# Side-chain swaps in a minibinder for a gamma-glutamylcyclotransferase

The target was a glutathione-specific gamma-glutamylcyclotransferase from Alphaproteobacteria, possibly a single domain of the full protein. Its binding site consisted mostly of loops, with some helical residues, and mixed charged side chains with nonpolar patches.

Target sequence: MKDWSQTLTPPEGQDFWVFGYGSLIWNPGFPHVEVRSGFLEGYHRHFCVYSHRYRGTPDCPGLVLGLDQGGSCEGLVFRVPAAEGVEVMQYLDEREMVTGVYLPGWHDVTTETGVVTAITFVADPEHEQYSGRLPREELIQLVVQGRGQRGTCRDYLQNTVHHLEALGLHDPYLAELLREVDARQVSDQ

Starting binder, 66 residues: SIEELLAEMRRLAESKDSPGLHKLALEVYKQIRSSSSYSGEERASIIQRIDEIFAEMEKKYPVFVN

This is the structural model for those sequences.
């Protein structure tokens, strides 16, 4: 079992930043005193993580978001006050490290007022749940079929696209995926 | 054996080792899916027992999911 305790230790006596690319954007769930738009080089949002319980089942899996290597990602950074740091890190650990599919790390994120270093959770390409780069047709099918303990992949995708657009954080790839998924469901009726 | 794997899953759940539990569950799902040794009814029973282990752990240690 990998030990992330050192990476997930807040900097002593200092505020720190958290990078959100998915549900952290609309549901951070932790105290913060500042939010900025942020641009992360080297990773992009992608449906690259199999879901066997929460957005799928073992026999009929779905997909959920991860930060996949390559490209770039526009998201948000949240500034956490130093006094809250230990509790926020424990919360993020519990929230993001459920299956072990994500790798925590400190990444530079470009904002309009400068570069900040933010704790970020990226997909581990060596984890069993990492799907790799699936053919487009297979990716669409997994999102169409995915239904688990927390609802459907399609609703998860729609909520993601909706919140990104409402905040001006456009992701044309996800918007097009949602259109393709919805077209598939109408056609399959 | 499947019983030994289920016992290890319960141990992982009791120790709050959620990543370990998920990893072992995926191994068991793969094993029962690929083996002709299990009837459909046996597979469903094993899946249900795994689901019960997760549900008990999640009741004790609630999980945030996106």

The binder met the target through its second and third helices, the loop before helix 2, and its C-terminal tail. All structures and outcomes here were model predictions, so experiments might show otherwise. Each variant was compared with the parent sequence, meaning the best design up to that point.

## E58W

Binder Glu58, in helix 3, formed a salt bridge with target Arg53 and lay against target Tyr54, to which it also hydrogen-bonded. Predicted binding strength for the E58W variant was far lower than for the parent sequence. The binder could no longer be placed reliably, probably because the bulky, neutral indole could not replace the carboxylate's interactions.

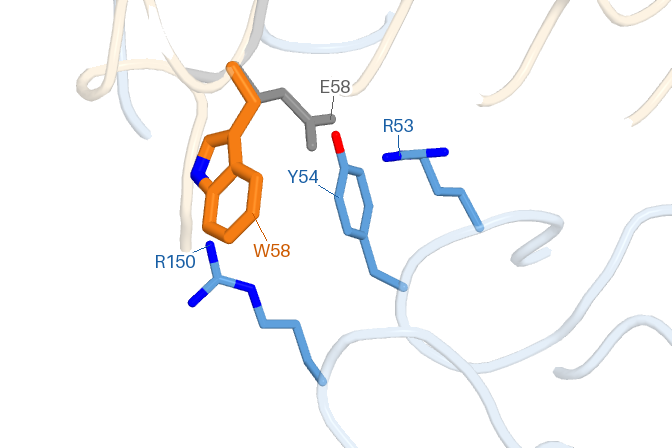
E58W laid onto the parent's pose, with the old side chain gray, the new one orange, and target Arg53, Tyr54 and Arg150 blue. These views use one predicted model apiece and draw its polar contacts as dashes; the text counts only contacts that most of the models share.

## P19G and N66D

Binder Pro19, in helix 2, rested against target Met1 and Thr99, while the terminal Asn66 touched target Tyr156 and hydrogen-bonded to target Ser23 and the Arg55 backbone. Together, P19G and N66D impaired modelled binding.

Asp66 kept the same contacts. Gly19 traded proline's packing for a backbone hydrogen bond to target Val98, and binder His22 lost contact with target Tyr54. Reduced packing and a more flexible helix may have been responsible, although neither swap was tested alone.

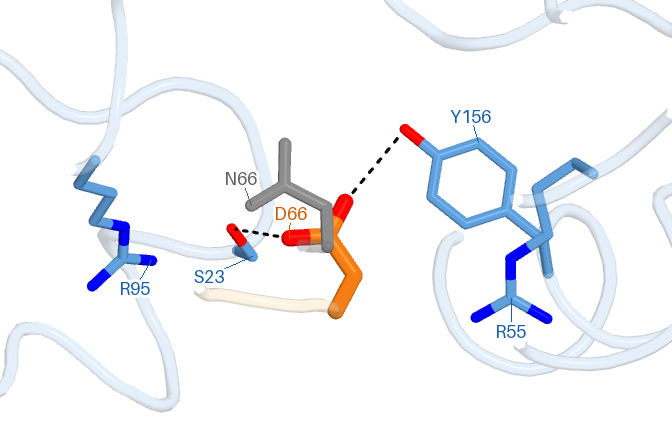
N66D with target Ser23, Arg55, Arg95 and Tyr156.

## D17T

Binder Asp17, in the loop before helix 2, only grazed target Met1. Once D17T was made, the predicted interaction with the target was undermined. Thr17 made no lasting contact, and so small a change at the interface did not explain the loss.

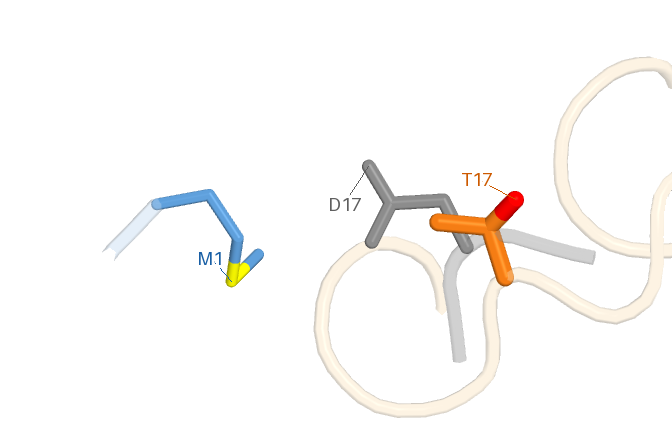
D17T with target Met1.

## S18W and E58Y

Binder Ser18, in helix 2, hydrogen-bonded to the backbone of target Val98, while Glu58 engaged target Arg53 and Tyr54. In the variant with S18W and E58Y, the binder's computed hold was far weaker, and no dependable arrangement of the complex emerged. Losing Glu58 may have been enough, as E58W suggested, so the effect of S18W remained unknown.

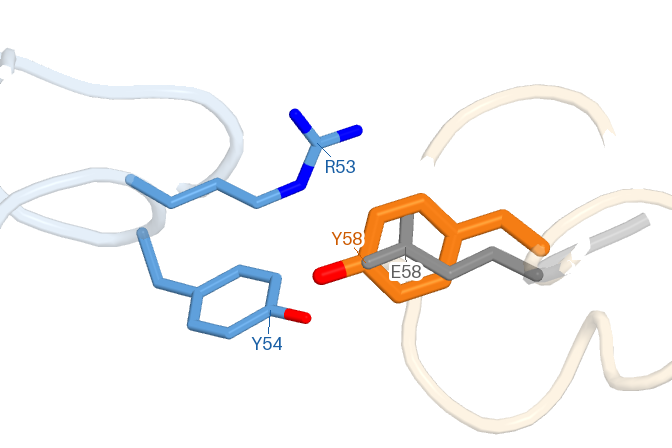
E58Y laid onto the parent's pose, with target Arg53 and Tyr54.

## P19F and F54E

Binder Pro19 touched target Met1 and Thr99, and Phe54, in helix 3, lay against target Arg53. When P19F and F54E were tried, binding dropped steeply, according to the model. The binder's position became uncertain. Crowding at position 19 or loss of the ring at position 54 could each have contributed.

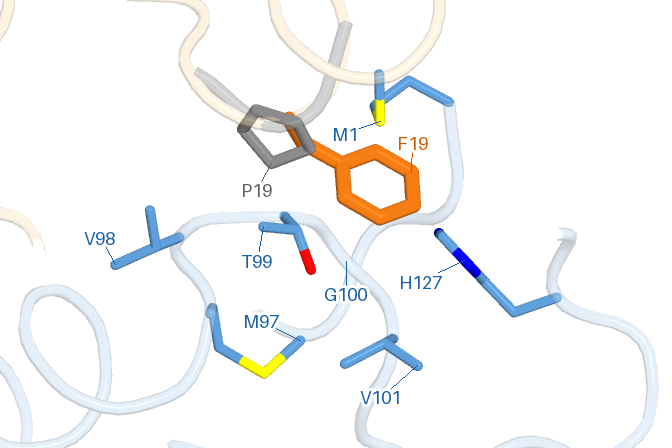
P19F laid onto the parent's pose, with nearby target residues including Met1, Val98 and Thr99.

## A55D

Binder Ala55, in helix 3, made only glancing contact with target Arg53. Predicted binding strength for the A55D variant was higher than for the parent sequence.

Asp55 formed a salt bridge with that arginine, joining binder Asp51 and Glu58. A guanidinium group can engage several carboxylates, and this swap probably added an attraction while giving up little. A55D was carried forward, the first change to the parent sequence.

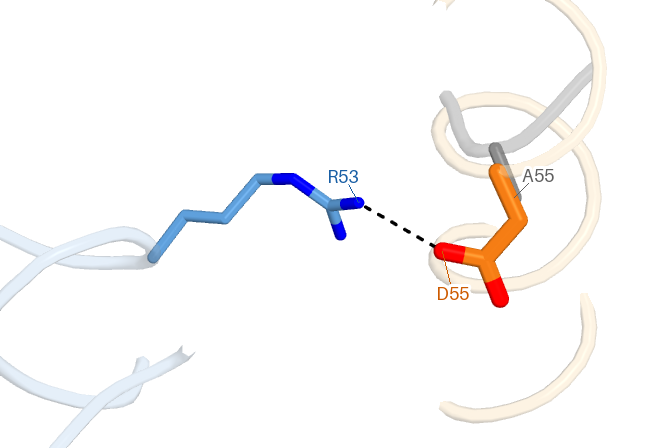
A55D with target Arg53.

## F64S

Binder Phe64, in the tail, nestled against target Asn27 and Arg95. The F64S swap severely impaired predicted binding. Ser64 merely brushed target Arg95 and Val98, and binder Asn66 lost its backbone hydrogen bond to target Arg55. The ring seemed both to supply packing and to steady the end of the chain.

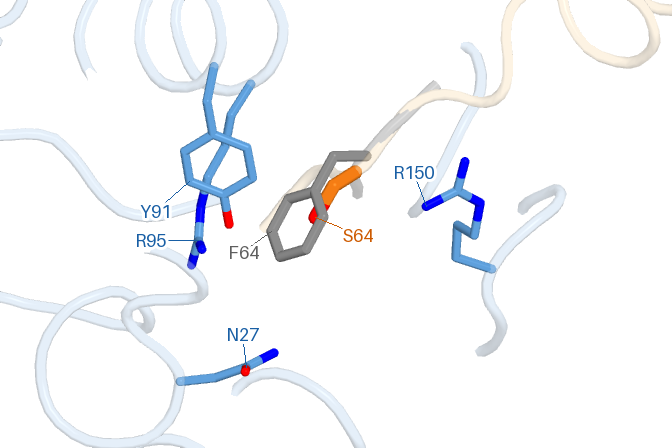
F64S with target Asn27, Tyr91, Arg95 and Arg150.

## Y29W and R33L

In binder helix 2, Tyr29 leaned on target Pro58, whereas Arg33 had no regular partner on the target. Once Y29W and R33L were made, the modelled interaction stayed about as in the parent sequence.

Trp29 touched target Pro58 and Asp59, Leu33 also reached Asp59, and binder Leu26 gained contact with Pro58. The extra packing brought no evident benefit, for reasons the contacts did not reveal, and the pair was not kept.

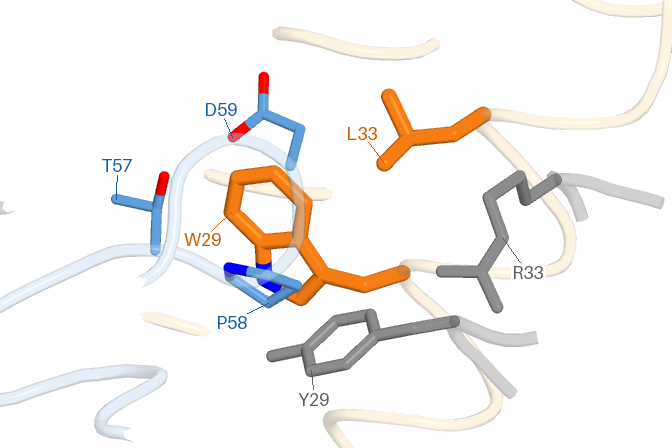
Y29W and R33L with target Thr57, Pro58 and Asp59.

## F54E

Binder Phe54 lay against target Arg53, among the acidic residues of helix 3. In the F54E variant, the binder's predicted hold was far weaker, and its placement was unreliable.

An acid near an arginine might have looked attractive, but this one removed a flat packing surface and probably crowded like charges together. The result also suggested that F54E alone could have accounted for the earlier loss with P19F.

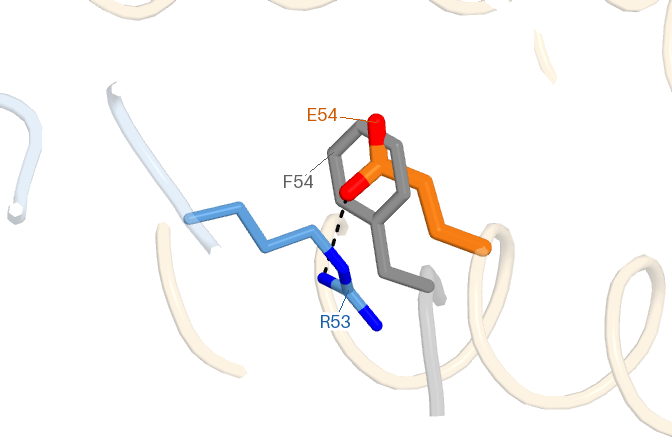
F54E with target Arg53.

## D55E and E58D

Binder Asp55 and Glu58 both formed salt bridges with target Arg53, and Glu58 also engaged target Tyr54. When D55E and E58D were tried, modelled binding fell sharply.

Both bridges disappeared: Glu55 found no stable partner, and Asp58 scarcely reached Tyr54. In the tail, Val63 lost its backbone hydrogen bond to target Arg150, and Asn66 its packing against target Ser23. Since net charge was unchanged, side-chain length probably mattered at one or both positions.

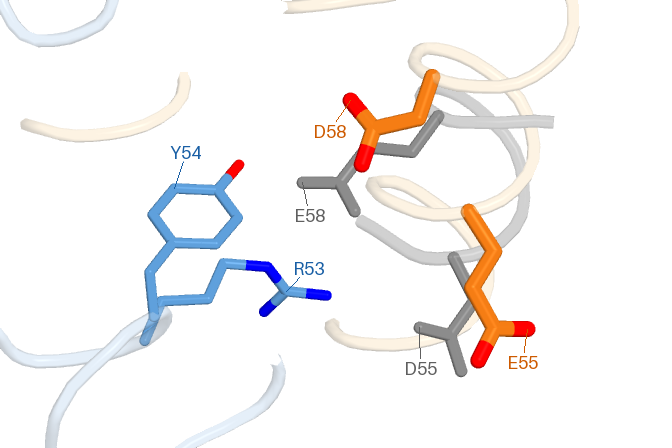
D55E and E58D with target Arg53 and Tyr54.

## D51E

Binder Asp51, in helix 3, was also paired with target Arg53. Computed binding strength for the D51E variant was lower than for the parent sequence. Glu51 kept the salt bridge, and binder Lys23 gained one with target Glu128, so the contacts did not explain the decline. The longer side chain may have been costlier to hold in place.

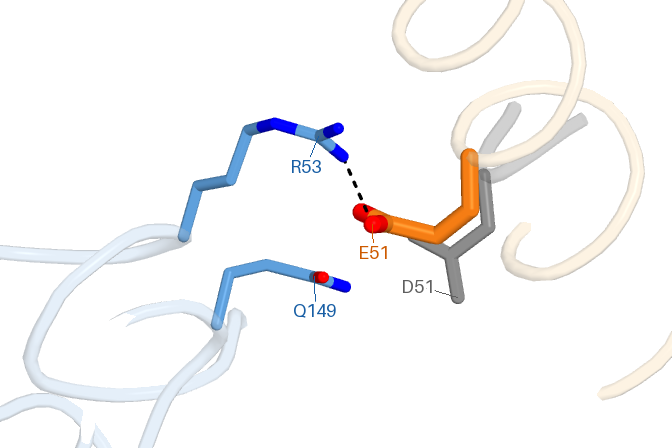
D51E with target Arg53 and Gln149.

## H22F

Binder His22, in helix 2, sat against target Tyr54, Val98 and Thr99. The H22F swap hardly moved predicted binding. Phe22 touched the same residues, and binder Ile47 gained contact with target Pro58. This patch apparently accepted either ring, and the parent sequence retained histidine.

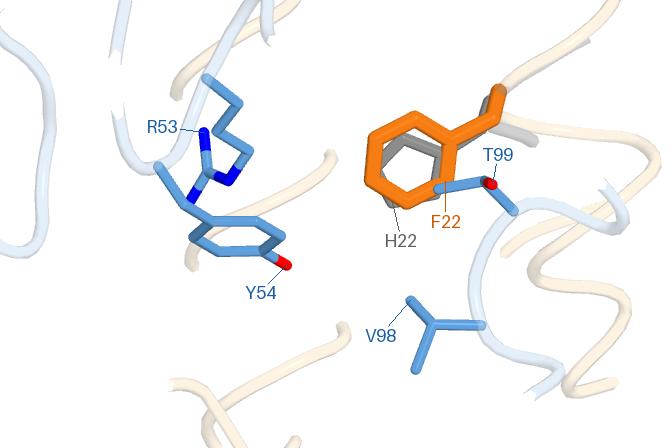
H22F with target Arg53, Tyr54, Val98 and Thr99.

## K23E

Binder Lys23, in helix 2, made only marginal contact with target Glu128. When K23E was tried, binding held roughly steady in the model, and the swap was not kept.

Glu23 had no persistent target contact. Elsewhere in the binder, Pro19 parted from target Thr99, Glu27 no longer sat near the like charge of target Glu128, and Ile47 met target Pro58. These shifts may have been minor or may have cancelled out.

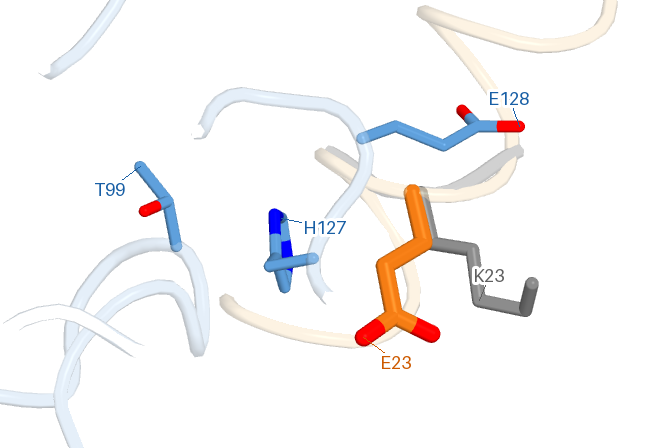
K23E with target Thr99, His127 and Glu128.

## V63S

Binder Val63, in the tail, lay against target Val98 and made a backbone hydrogen bond to target Arg150. Once V63S was made, the predicted interaction was badly undermined.

Ser63 only skimmed target Glu94. Binder Val65 lost contact with target Tyr54, Pro19 with target Thr99, and Asn66 its backbone hydrogen bond to target Arg55. New contacts from binder Leu26 to target Gln129, and from binder Arg33 and Ile47 to target Pro58, did not compensate. Valine's branched, nonpolar side chain had probably kept the tail seated.

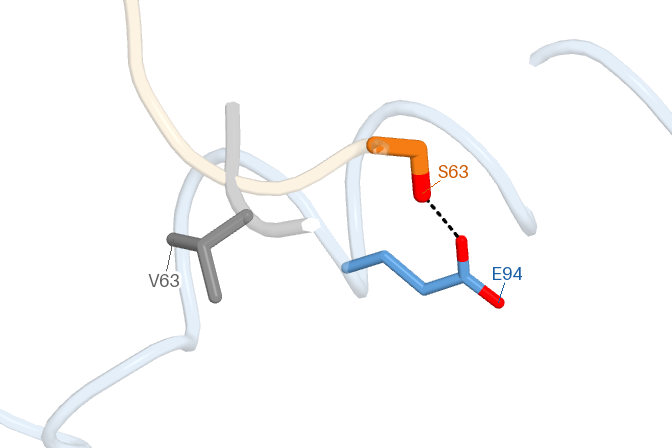
V63S with target Glu94, the parent binder laid onto the variant's pose.

## K23R and R33L

In binder helix 2, Lys23 lay just within reach of target Glu128, and Arg33 made no consistent target contact. In the variant with K23R and R33L, the binder's predicted hold was stronger.

Arg23 rested against target Met1, Leu33 covered target Pro58 and Asp59, and binder Ile47 also met Pro58. Broader packing was a plausible cause, but neither swap could take the credit alone. R33L had brought no gain alongside Y29W, and the Ile47 contact had also appeared in variants that did not improve. Both swaps were carried forward.

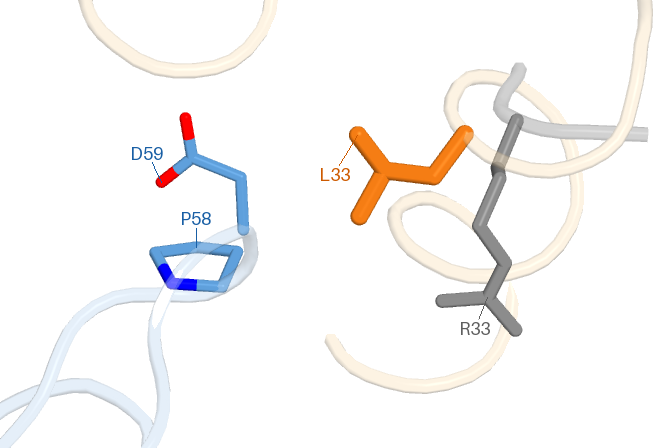
R33L with target Pro58 and Asp59.

## The design with K23R, R33L and A55D

The best design overall combined K23R, R33L and A55D. It was predicted to bind far better than the starting binder, and its interface was modelled with confidence.

Final sequence: SIEELLAEMRRLAESKDSPGLHRLALEVYKQILSSSSYSGEERASIIQRIDEIFDEMEKKYPVFVN

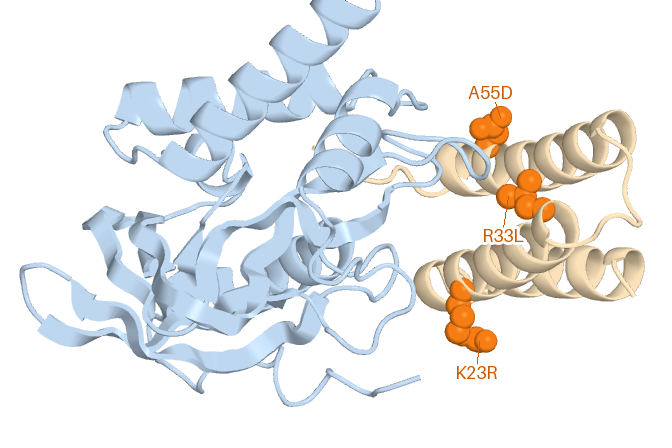
The whole final complex, with the target pale blue, the binder pale orange, and side chains that differ from the start shown as orange spheres.

## What the target wanted from a binder

The predictions favored surrounding target Arg53 with an aromatic ring and acids of suitable length: binder Phe54 with Asp51, Asp55 and Glu58, the last also engaging target Tyr54. In the tail they favored nonpolar side chains, with Val63 against target Val98 and Phe64 against target Arg95, which probably supported the nearby backbone hydrogen bonds.

Helix 2 was more tolerant in places. Position 22 accepted histidine or phenylalanine, and position 23 tolerated a charge reversal. Arg23 and Leu33 were favored as a pair, reaching target Met1 and the Pro58–Asp59 loop.

The changes to avoid, according to the predictions, were replacing Glu58, putting glutamate at position 51 or 54, exchanging the acids at 55 and 58, and reducing Val63 or Phe64 to serine. Asp17 was preferred to threonine, while the case for keeping Ser18, Pro19 and Asn66 rested only on paired swaps. Complementary charge appeared to help where the side chain had the right reach and displaced no useful packing.